Target, an addiction module antidote protein of the HigA family from Alphaproteobacteria: MREHVLPGLNLSVSQAARDLVVTRQTLHRILAGNAAITTEMALRLEKFCGVSSQFWLDRQHQYELQRTKSDLASVLSRIPSRQLVDTVVRKMGASDAE

Starting nanobody, numbered sequentially along its chain: QLQLVESGGGLVQAGGSMRLSCAASGSIINDIVGWHRQAPGKQRELVAAIVGRITIYDDSVKGRFTISRDNTKNTVYLQMNSLKVEDTAVYYCARLLPVGGRFKNYWGQGTQVTVSS

Predicted starting complex, target first:
Amino acid sequence: MREHVLPGLNLSVSQAARDLVVTRQTLHRILAGNAAITTEMALRLEKFCGVSSQFWLDRQHQYELQRTKSDLASVLSRIPSRQLVDTVVRKMGASDAE
Amino acid sequence: QLQLVESGGGLVQAGGSMRLSCAASGSIINDIVGWHRQAPGKQRELVAAIVGRITIYDDSVKGRFTISRDNTKNTVYLQMNSLKVEDTAVYYCARLLPVGGRFKNYWGQGTQVTVSS
């Protein structure tokens, strides 16, 4: 943090909201964990502080995948796997020792 | 899954100083991390947050409190100076993460700070 620290990096909520072009209430809701994430907000945050919009969106996709996996658990358990794993080949003769 | 453990709280006289620590069990380098506090009978409120290289402070603490992060130790600090009786609260460290299309805070257990007159 010391190689080139700019004085304007220590902000009040009011100053940060102006920089993000959002209301103080909106920023307060975001930091309190009470706000939806939009692609627009992800881009505002990326410009503002350098945290990649891809990071936020990837985490959202991972959450949705896990939720859908949970919702489909019974269906997925009934789908047979037809893809052989490479480890079948690896253990032509060593497997029963395990 | 990643755990946050606050420490450094206790009793301090008004006008005094105290430093809180929040140790994470894993990397928090890409997270928005912050301190919040909850006084008895009140709602939990923002104190300070780190957003990338930017620090953001509630107006009531700006100039008295300083948030910082040590990425090599996965630890966030809150230096509190010129403490007042109204700063008495349980202080919580939090990670703000995208979950289910929303920002959501994941909290530590909290550490009590009591400021006596």

All structures and outcomes here are computed by a structural model, so they are plausible predictions that no experiment has checked.

## Candidate 1: I32→F and I56→E

In the starting design, our first reference, the binder's I32 in CDR1 rests against target W56, while its I56 in CDR2 meets target V13 and A16.

With both swaps, predicted affinity falls sharply. The model cannot place the binder reliably, so there are no new contacts to read. Putting a charge against nonpolar side chains is probably costly, though the bulkier phenylalanine could also be responsible.

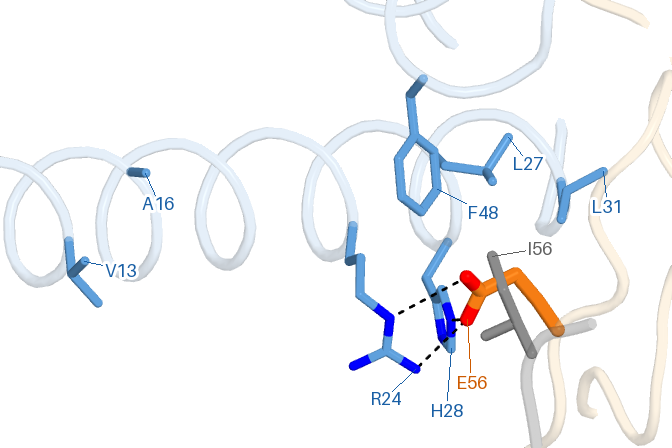
The I56→E swap, with the old side chain in gray, the new one in orange and target residues, including V13, A16 and L31, in blue. These views use one predicted model apiece and draw its polar contacts as dashes; a bond that most other predictions lack is treated as absent in the text.

## Candidate 2: N30→I and P98→Y

Binder N30 in CDR1 only grazes target V51 and F55. P98 in CDR3 lies against target W56 and R59.

This candidate ranks far worse, again without a dependable bound structure. Trading a rigid proline for a large tyrosine might disturb the loop, but the two swaps cannot be separated.

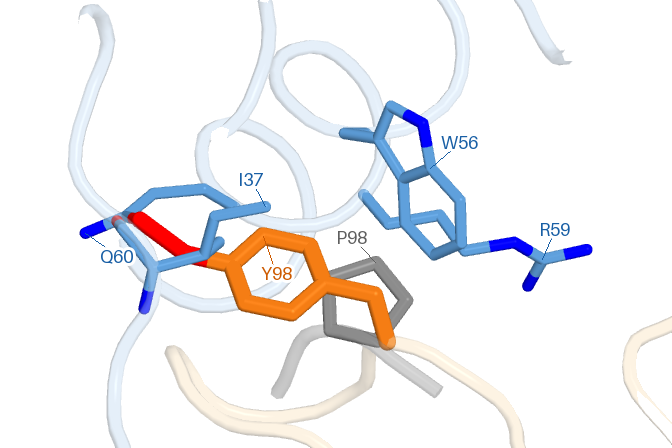
P98→Y beside target I37, W56, R59 and Q60.

## Candidate 3: P98→V and F103→L

P98 changes again, now with F103, a CDR3 residue nestled among target I30, A35, A36, I37, M41, L45 and W56. F103 also shares a backbone hydrogen bond with A35.

Predicted affinity is essentially unchanged, and the reference stays. Valine keeps the proline's partners and adds target I37. Leucine retains I30, I37, W56 and the backbone bond, while binder D59 gains hydrogen bonds to the target backbone at V13 and S14. These additions may offset leucine's smaller footprint.

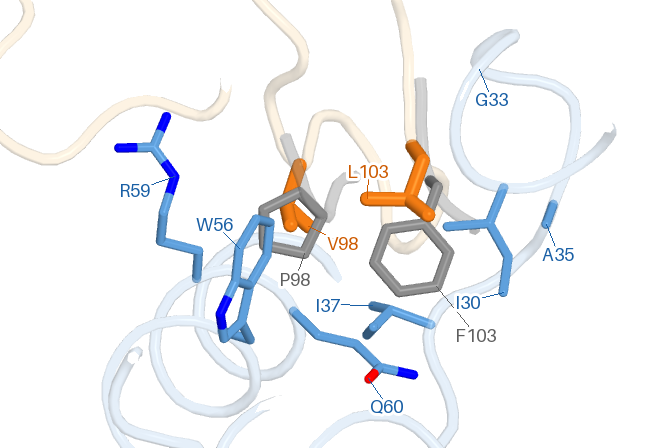
F103→L and P98→V with target I30, I37, W56 and R59.

## Candidate 4: N30→G and F103→L

The same leucine replaces F103 in its hydrophobic patch, and binder N30 loses the side chain that skims target V51 and F55.

The pair comes out behind in the prediction. L103 now holds only target I37 and the bond to A35, although binder D31 gains a salt bridge to target R59. The contrast with candidate 3 suggests that either the flexible glycine is costly or V98 was compensating for the leucine.

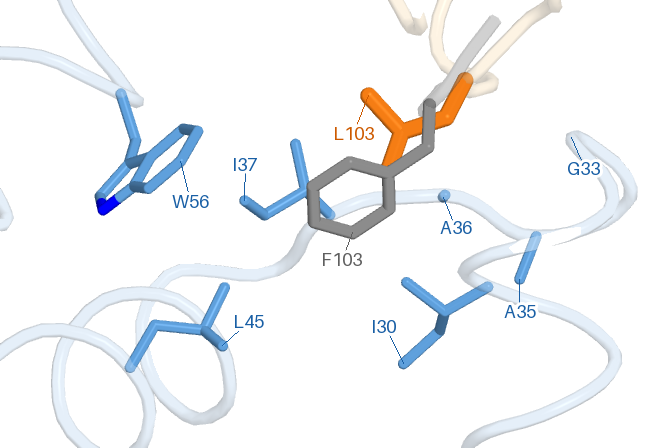
F103→L among target I30, A35, I37 and W56.

## Candidate 5: R53→T and L96→T

R53 in CDR2 makes only glancing contact with target L9 and C49, whereas L96 in CDR3 sits against target I30 and L31.

The candidate is predicted to bind more weakly. Both threonines hardly reach the target, and some new packing elsewhere does not make up the difference. The likely cost is giving up leucine's nonpolar contact for a shorter, more polar side chain.

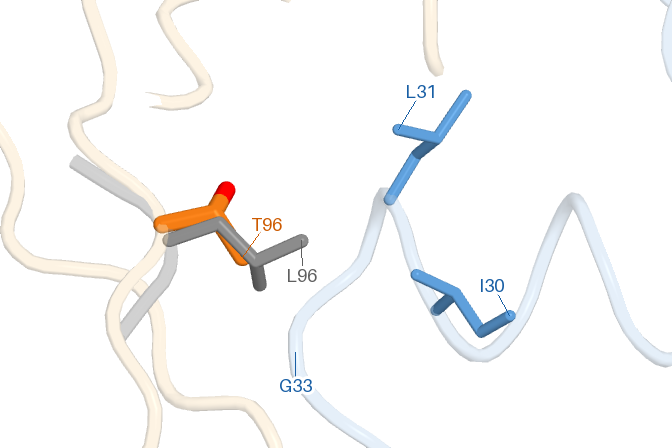
L96→T near target I30, L31 and G33.

## Candidate 6: D58→V and F103→M

D58 in CDR2 just brushes target V13, and binder F103 fills the patch around target I37 and W56.

The result is a predicted loss. Methionine keeps those two partners and the A35 backbone bond but drops the ring's other contacts, while V58 stays on the fringe. Thinner packing, the missing negative charge or both could explain it.

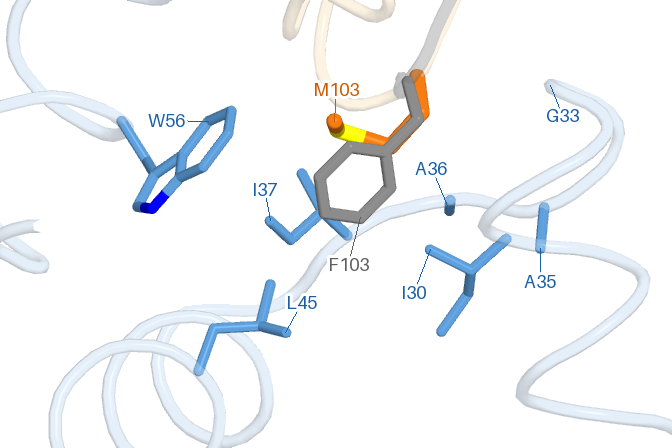
F103→M facing target I30, I37, L45 and W56.

## Candidate 7: T55→M and F103→W

T55 in CDR2 pairs its backbone with target L9 and L11, and makes further hydrogen bonds to L9 and N10. Binder F103 still occupies its broad hydrophobic patch.

Predicted affinity rises, and this candidate becomes the reference, carrying both swaps forward. Methionine preserves the backbone pairing and lays its side chain along target L9 and N10. Tryptophan keeps the A35 bond and contacts target I30, A35, I37, L45 and W56. Elsewhere, binder D31 forms a salt bridge with target R59, and binder Y57 and D59 gain hydrogen bonds. Larger nonpolar side chains on intact backbone bonds plausibly help, but neither swap can take sole credit.

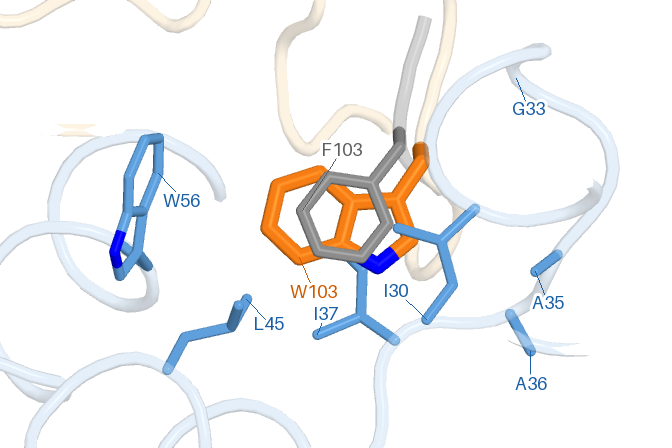
F103→W among target I30, A35, I37, L45 and W56.

## Candidate 8: I56→F and D58→L

Binder I56 rests on target V13 and A16, and D58 lies at the edge of target V13, R24 and H28.

The predicted loss is large. Phenylalanine leaves V13 and meets target A16, L31 and F48, while leucine remains peripheral. Binder I54 and M55 lose their packing against target L11 and L9, respectively. The ring may be too bulky here, unsettling its CDR2 neighbours even though it is hydrophobic.

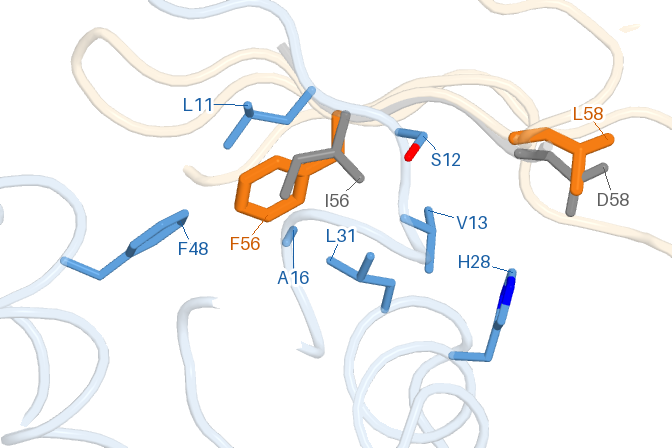
I56→F and D58→L with target V13, A16, H28, L31 and F48.

## Candidate 9: V51→E and R102→W

The binder's V51 in CDR2 lightly touches target L31 and C49. R102 in CDR3 donates a hydrogen bond to the backbone of target N34.

This combination ranks worse. Tryptophan spreads over target N34, A35 and A36, but glutamate finds no charged partner, and binder I54 and M55 lose the same packing as in candidate 8. An unpaired charge near a nonpolar surface may outweigh whatever the ring adds.

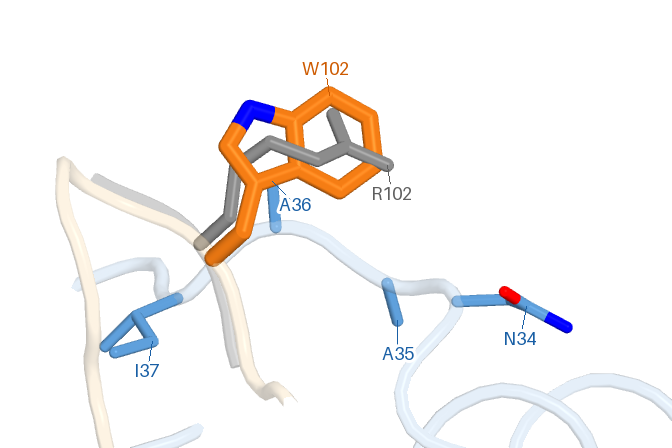
R102→W alongside target N34, A35, A36 and I37.

## Candidate 10: Y57→S and W103→L

Y57 in CDR2 both leans on and hydrogen-bonds to target N10, and its backbone pairs with target L11 and V13. Binder W103 covers the patch around target I37.

Predicted affinity falls. The backbone bonds survive at both positions, but serine loses N10, and leucine no longer packs against target A35 or L45. Since leucine was tolerated in candidate 3, the missing tyrosine is a reasonable suspect.

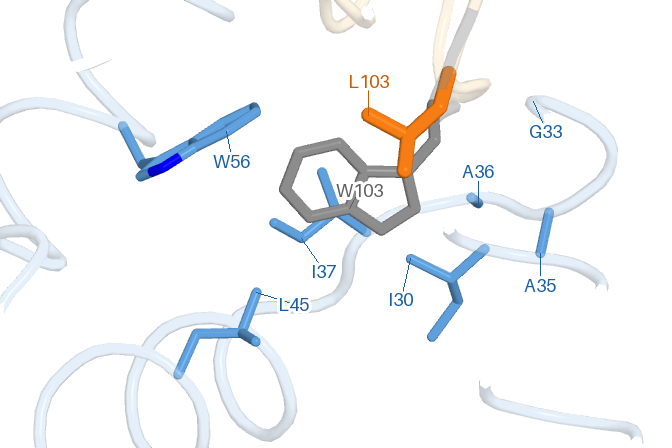
W103→L with target I30, A35, I37, L45 and W56.

## Candidate 11: I32→K and W103→I

Binder I32 and W103 both touch target W56, and W103 also has its backbone bond to target A35.

The candidate comes out far behind in the prediction. Lysine leaves W56 for target V51 and F55, and the salt bridge from binder D31 to target R59 disappears. Isoleucine contacts target I30, I37 and W56 but lacks the A35 bond. Either swap could be loosening the interface around W56.

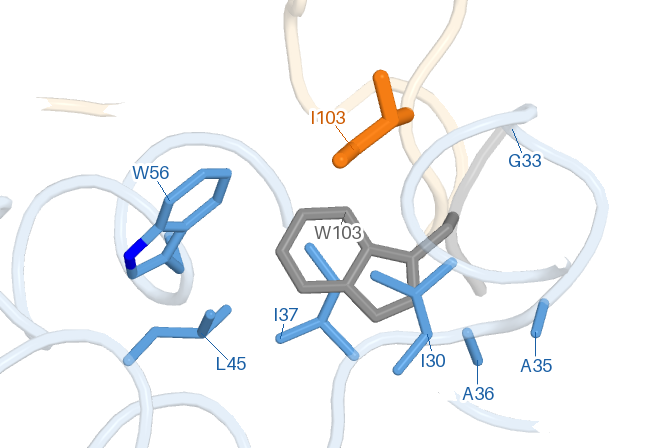
W103→I amid target I30, A35, I37 and W56.

## Candidate 12: W103→I

Here the same swap stands alone, removing the ring that touches target I30, A35, I37, L45 and W56.

It ranks about level with the reference, so W103 stays. Isoleucine contacts only target I30, G33 and I37, yet a smaller hydrophobic side chain is apparently enough. The comparison points to I32→K, alone or in combination, as the source of candidate 11's large predicted loss.

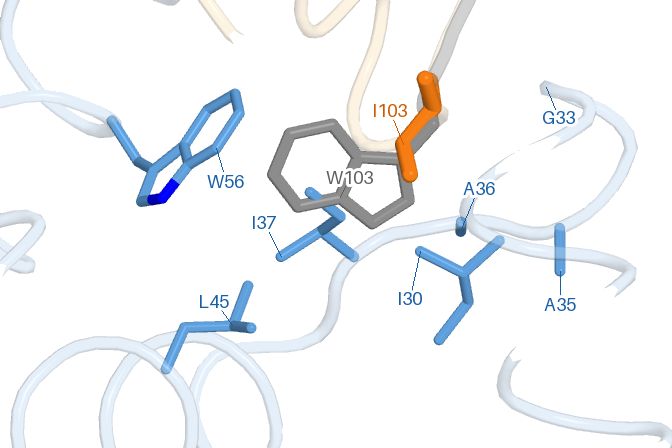
W103→I with target I30, G33, I37 and W56.

## Candidate 13: V99→F and R102→F

Both positions lie in CDR3. V99 scarcely reaches target I37, and R102 has its hydrogen bond to the backbone of target N34.

This candidate is predicted to bind more tightly, and both swaps enter the reference. F99 settles against target Y63, which binder R95 and L97 no longer engage, while F102 covers target A35 and A36. Burying nonpolar surface under one or both rings probably repays the lost hydrogen bonds. That also casts more suspicion on the glutamate in candidate 9.

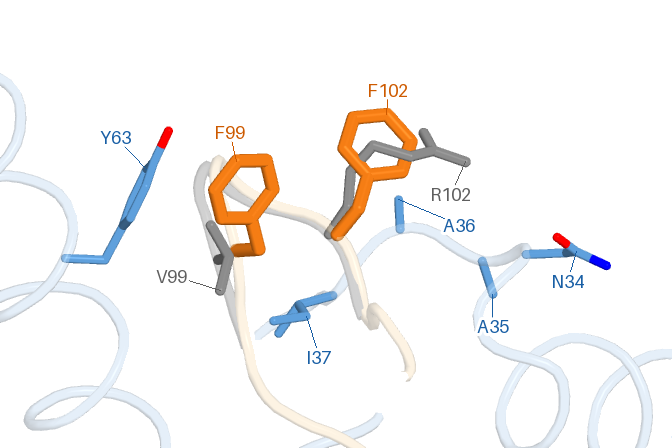
R102→F and V99→F beside target A35, A36 and Y63.

## Candidate 14: K104→R

K104 in CDR3 makes only faint contact with target G33.

The swap brings a predicted gain and is kept in the new reference. Arginine hydrogen-bonds to the backbone of G33. The charge is unchanged, so its longer reach and extra hydrogen-bond donors are the likely advantage. Distant adjustments may contribute too: binder D58 gains a salt bridge to target R24 and binder R53 a backbone bond to target C49, although binder G101 loses its bond to target I37.

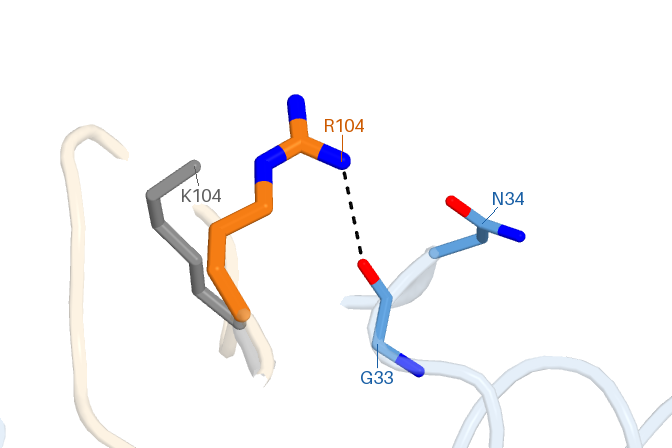
K104→R next to target G33 and N34.

## Candidate 15: I54→F and I56→Q

In CDR2, I54 is tucked among target L9, L11, F48 and C49, and I56 now meets target V13, A16 and L31.

Predicted affinity drops steeply. The binder shifts on the target, with phenylalanine losing L9 and L11 and glutamine losing V13 and A16. Both now touch target L27. Extra bulk at one site and polarity at the other probably spoil a surface that suits compact aliphatic side chains.

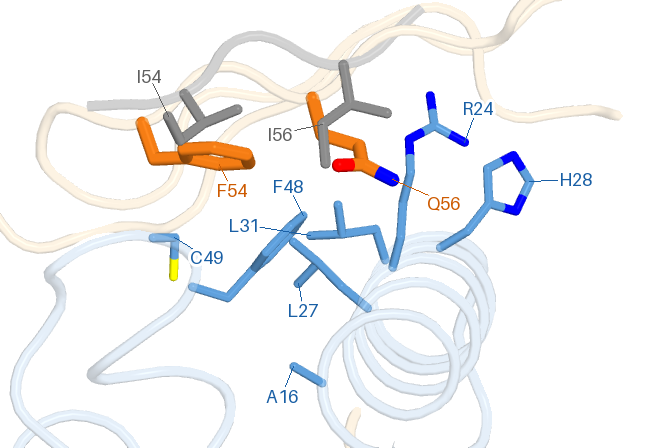
I56→Q and I54→F among target A16, L27, L31, F48 and C49.

## Candidate 16: Y57→A and D58→G

These swaps remove the binder's Y57 ring, which engages target N10, and its D58 carboxylate, which pairs with target R24.

The candidate ranks worse than the reference. Alanine keeps the backbone bonds to target L11 and V13, but both side-chain interactions vanish. As in candidate 10, backbone pairing alone seems unable to replace what the side chains provide.

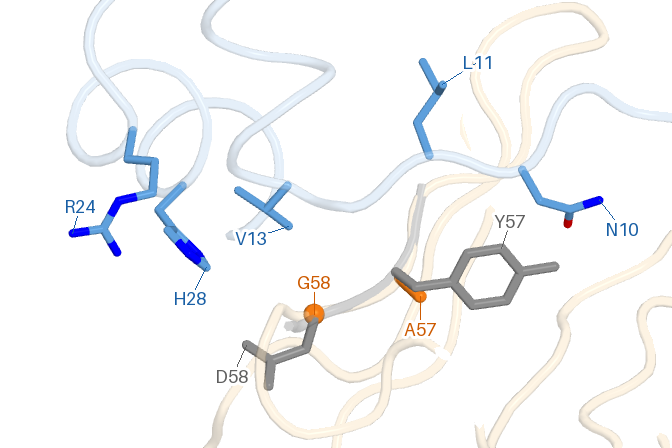
Y57→A and D58→G near target N10, L11, V13 and R24.

## Candidate 17: N30→G and M55→T

In the reference, binder N30 lies against target V51 and F55, and M55 runs along target L9 and N10.

Binding is predicted to be much weaker. Threonine recovers its original hydrogen bonds but lacks methionine's packing, and glycine barely reaches target F55. Binder Y57 and R53 also lose their hydrogen bonds to target N10 and C49, respectively. Reduced packing at both sites is a plausible cause, with each swap's share unknown.

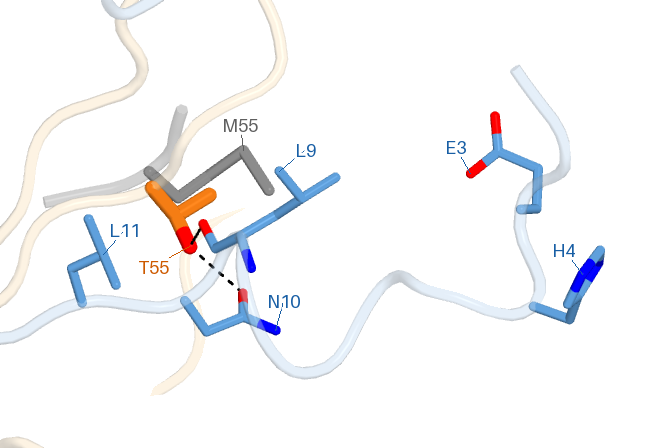
M55→T beside target L9, N10 and L11.

## The final design

Candidate 14 is the overall best and ranks far better than the start. It carries T55→M, V99→F, R102→F, F103→W and K104→R.

Final sequence: QLQLVESGGGLVQAGGSMRLSCAASGSIINDIVGWHRQAPGKQRELVAAIVGRIMIYDDSVKGRFTISRDNTKNTVYLQMNSLKVEDTAVYYCARLLPFGGFWRNYWGQGTQVTVSS

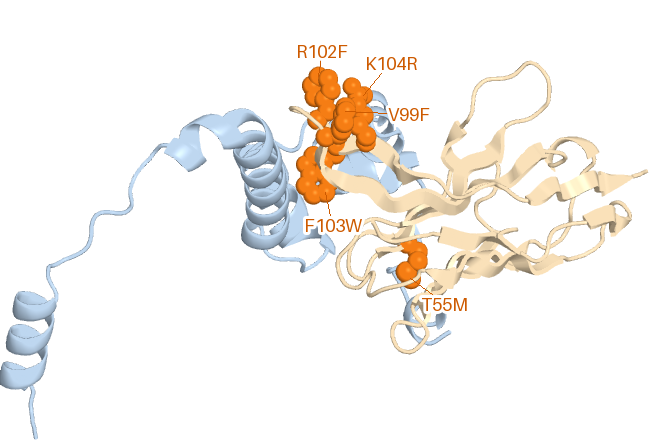
The whole final complex, with the target in pale blue, the binder in pale orange and side chains that differ from the start as orange spheres.

## What this target wants

The predictions favor a CDR2 that pairs its backbone, through positions 55 and 57, with target L9, L11 and V13. Around that pairing they favor isoleucines at binder positions 54 and 56, methionine at 55, tyrosine at 57 against target N10, and an acidic residue at 58 facing target R24.

In CDR3, they favor aromatic rings at 99, against target Y63, and at 102, over target A35 and A36, along with leucine at 96 beside target I30. Position 103 suits a hydrophobic side chain near target I37 and W56, with tryptophan and isoleucine ranking about equally. Arginine at 104, reaching the backbone of target G33, is the only predicted gain traced to a single swap. In CDR1, the favored design keeps I32 against target W56 and N30 against target V51 and F55.

The predictions disfavor charge at binder positions 32, 51 and 56, bulky rings at 54 or 56, glycine at 30, and small replacements for Y57 or L96. These warnings all come from paired swaps, so each is tentative. The most consistent concerns binder I56: every candidate that replaces it, whether with a charged, polar or aromatic residue, shows a large predicted loss.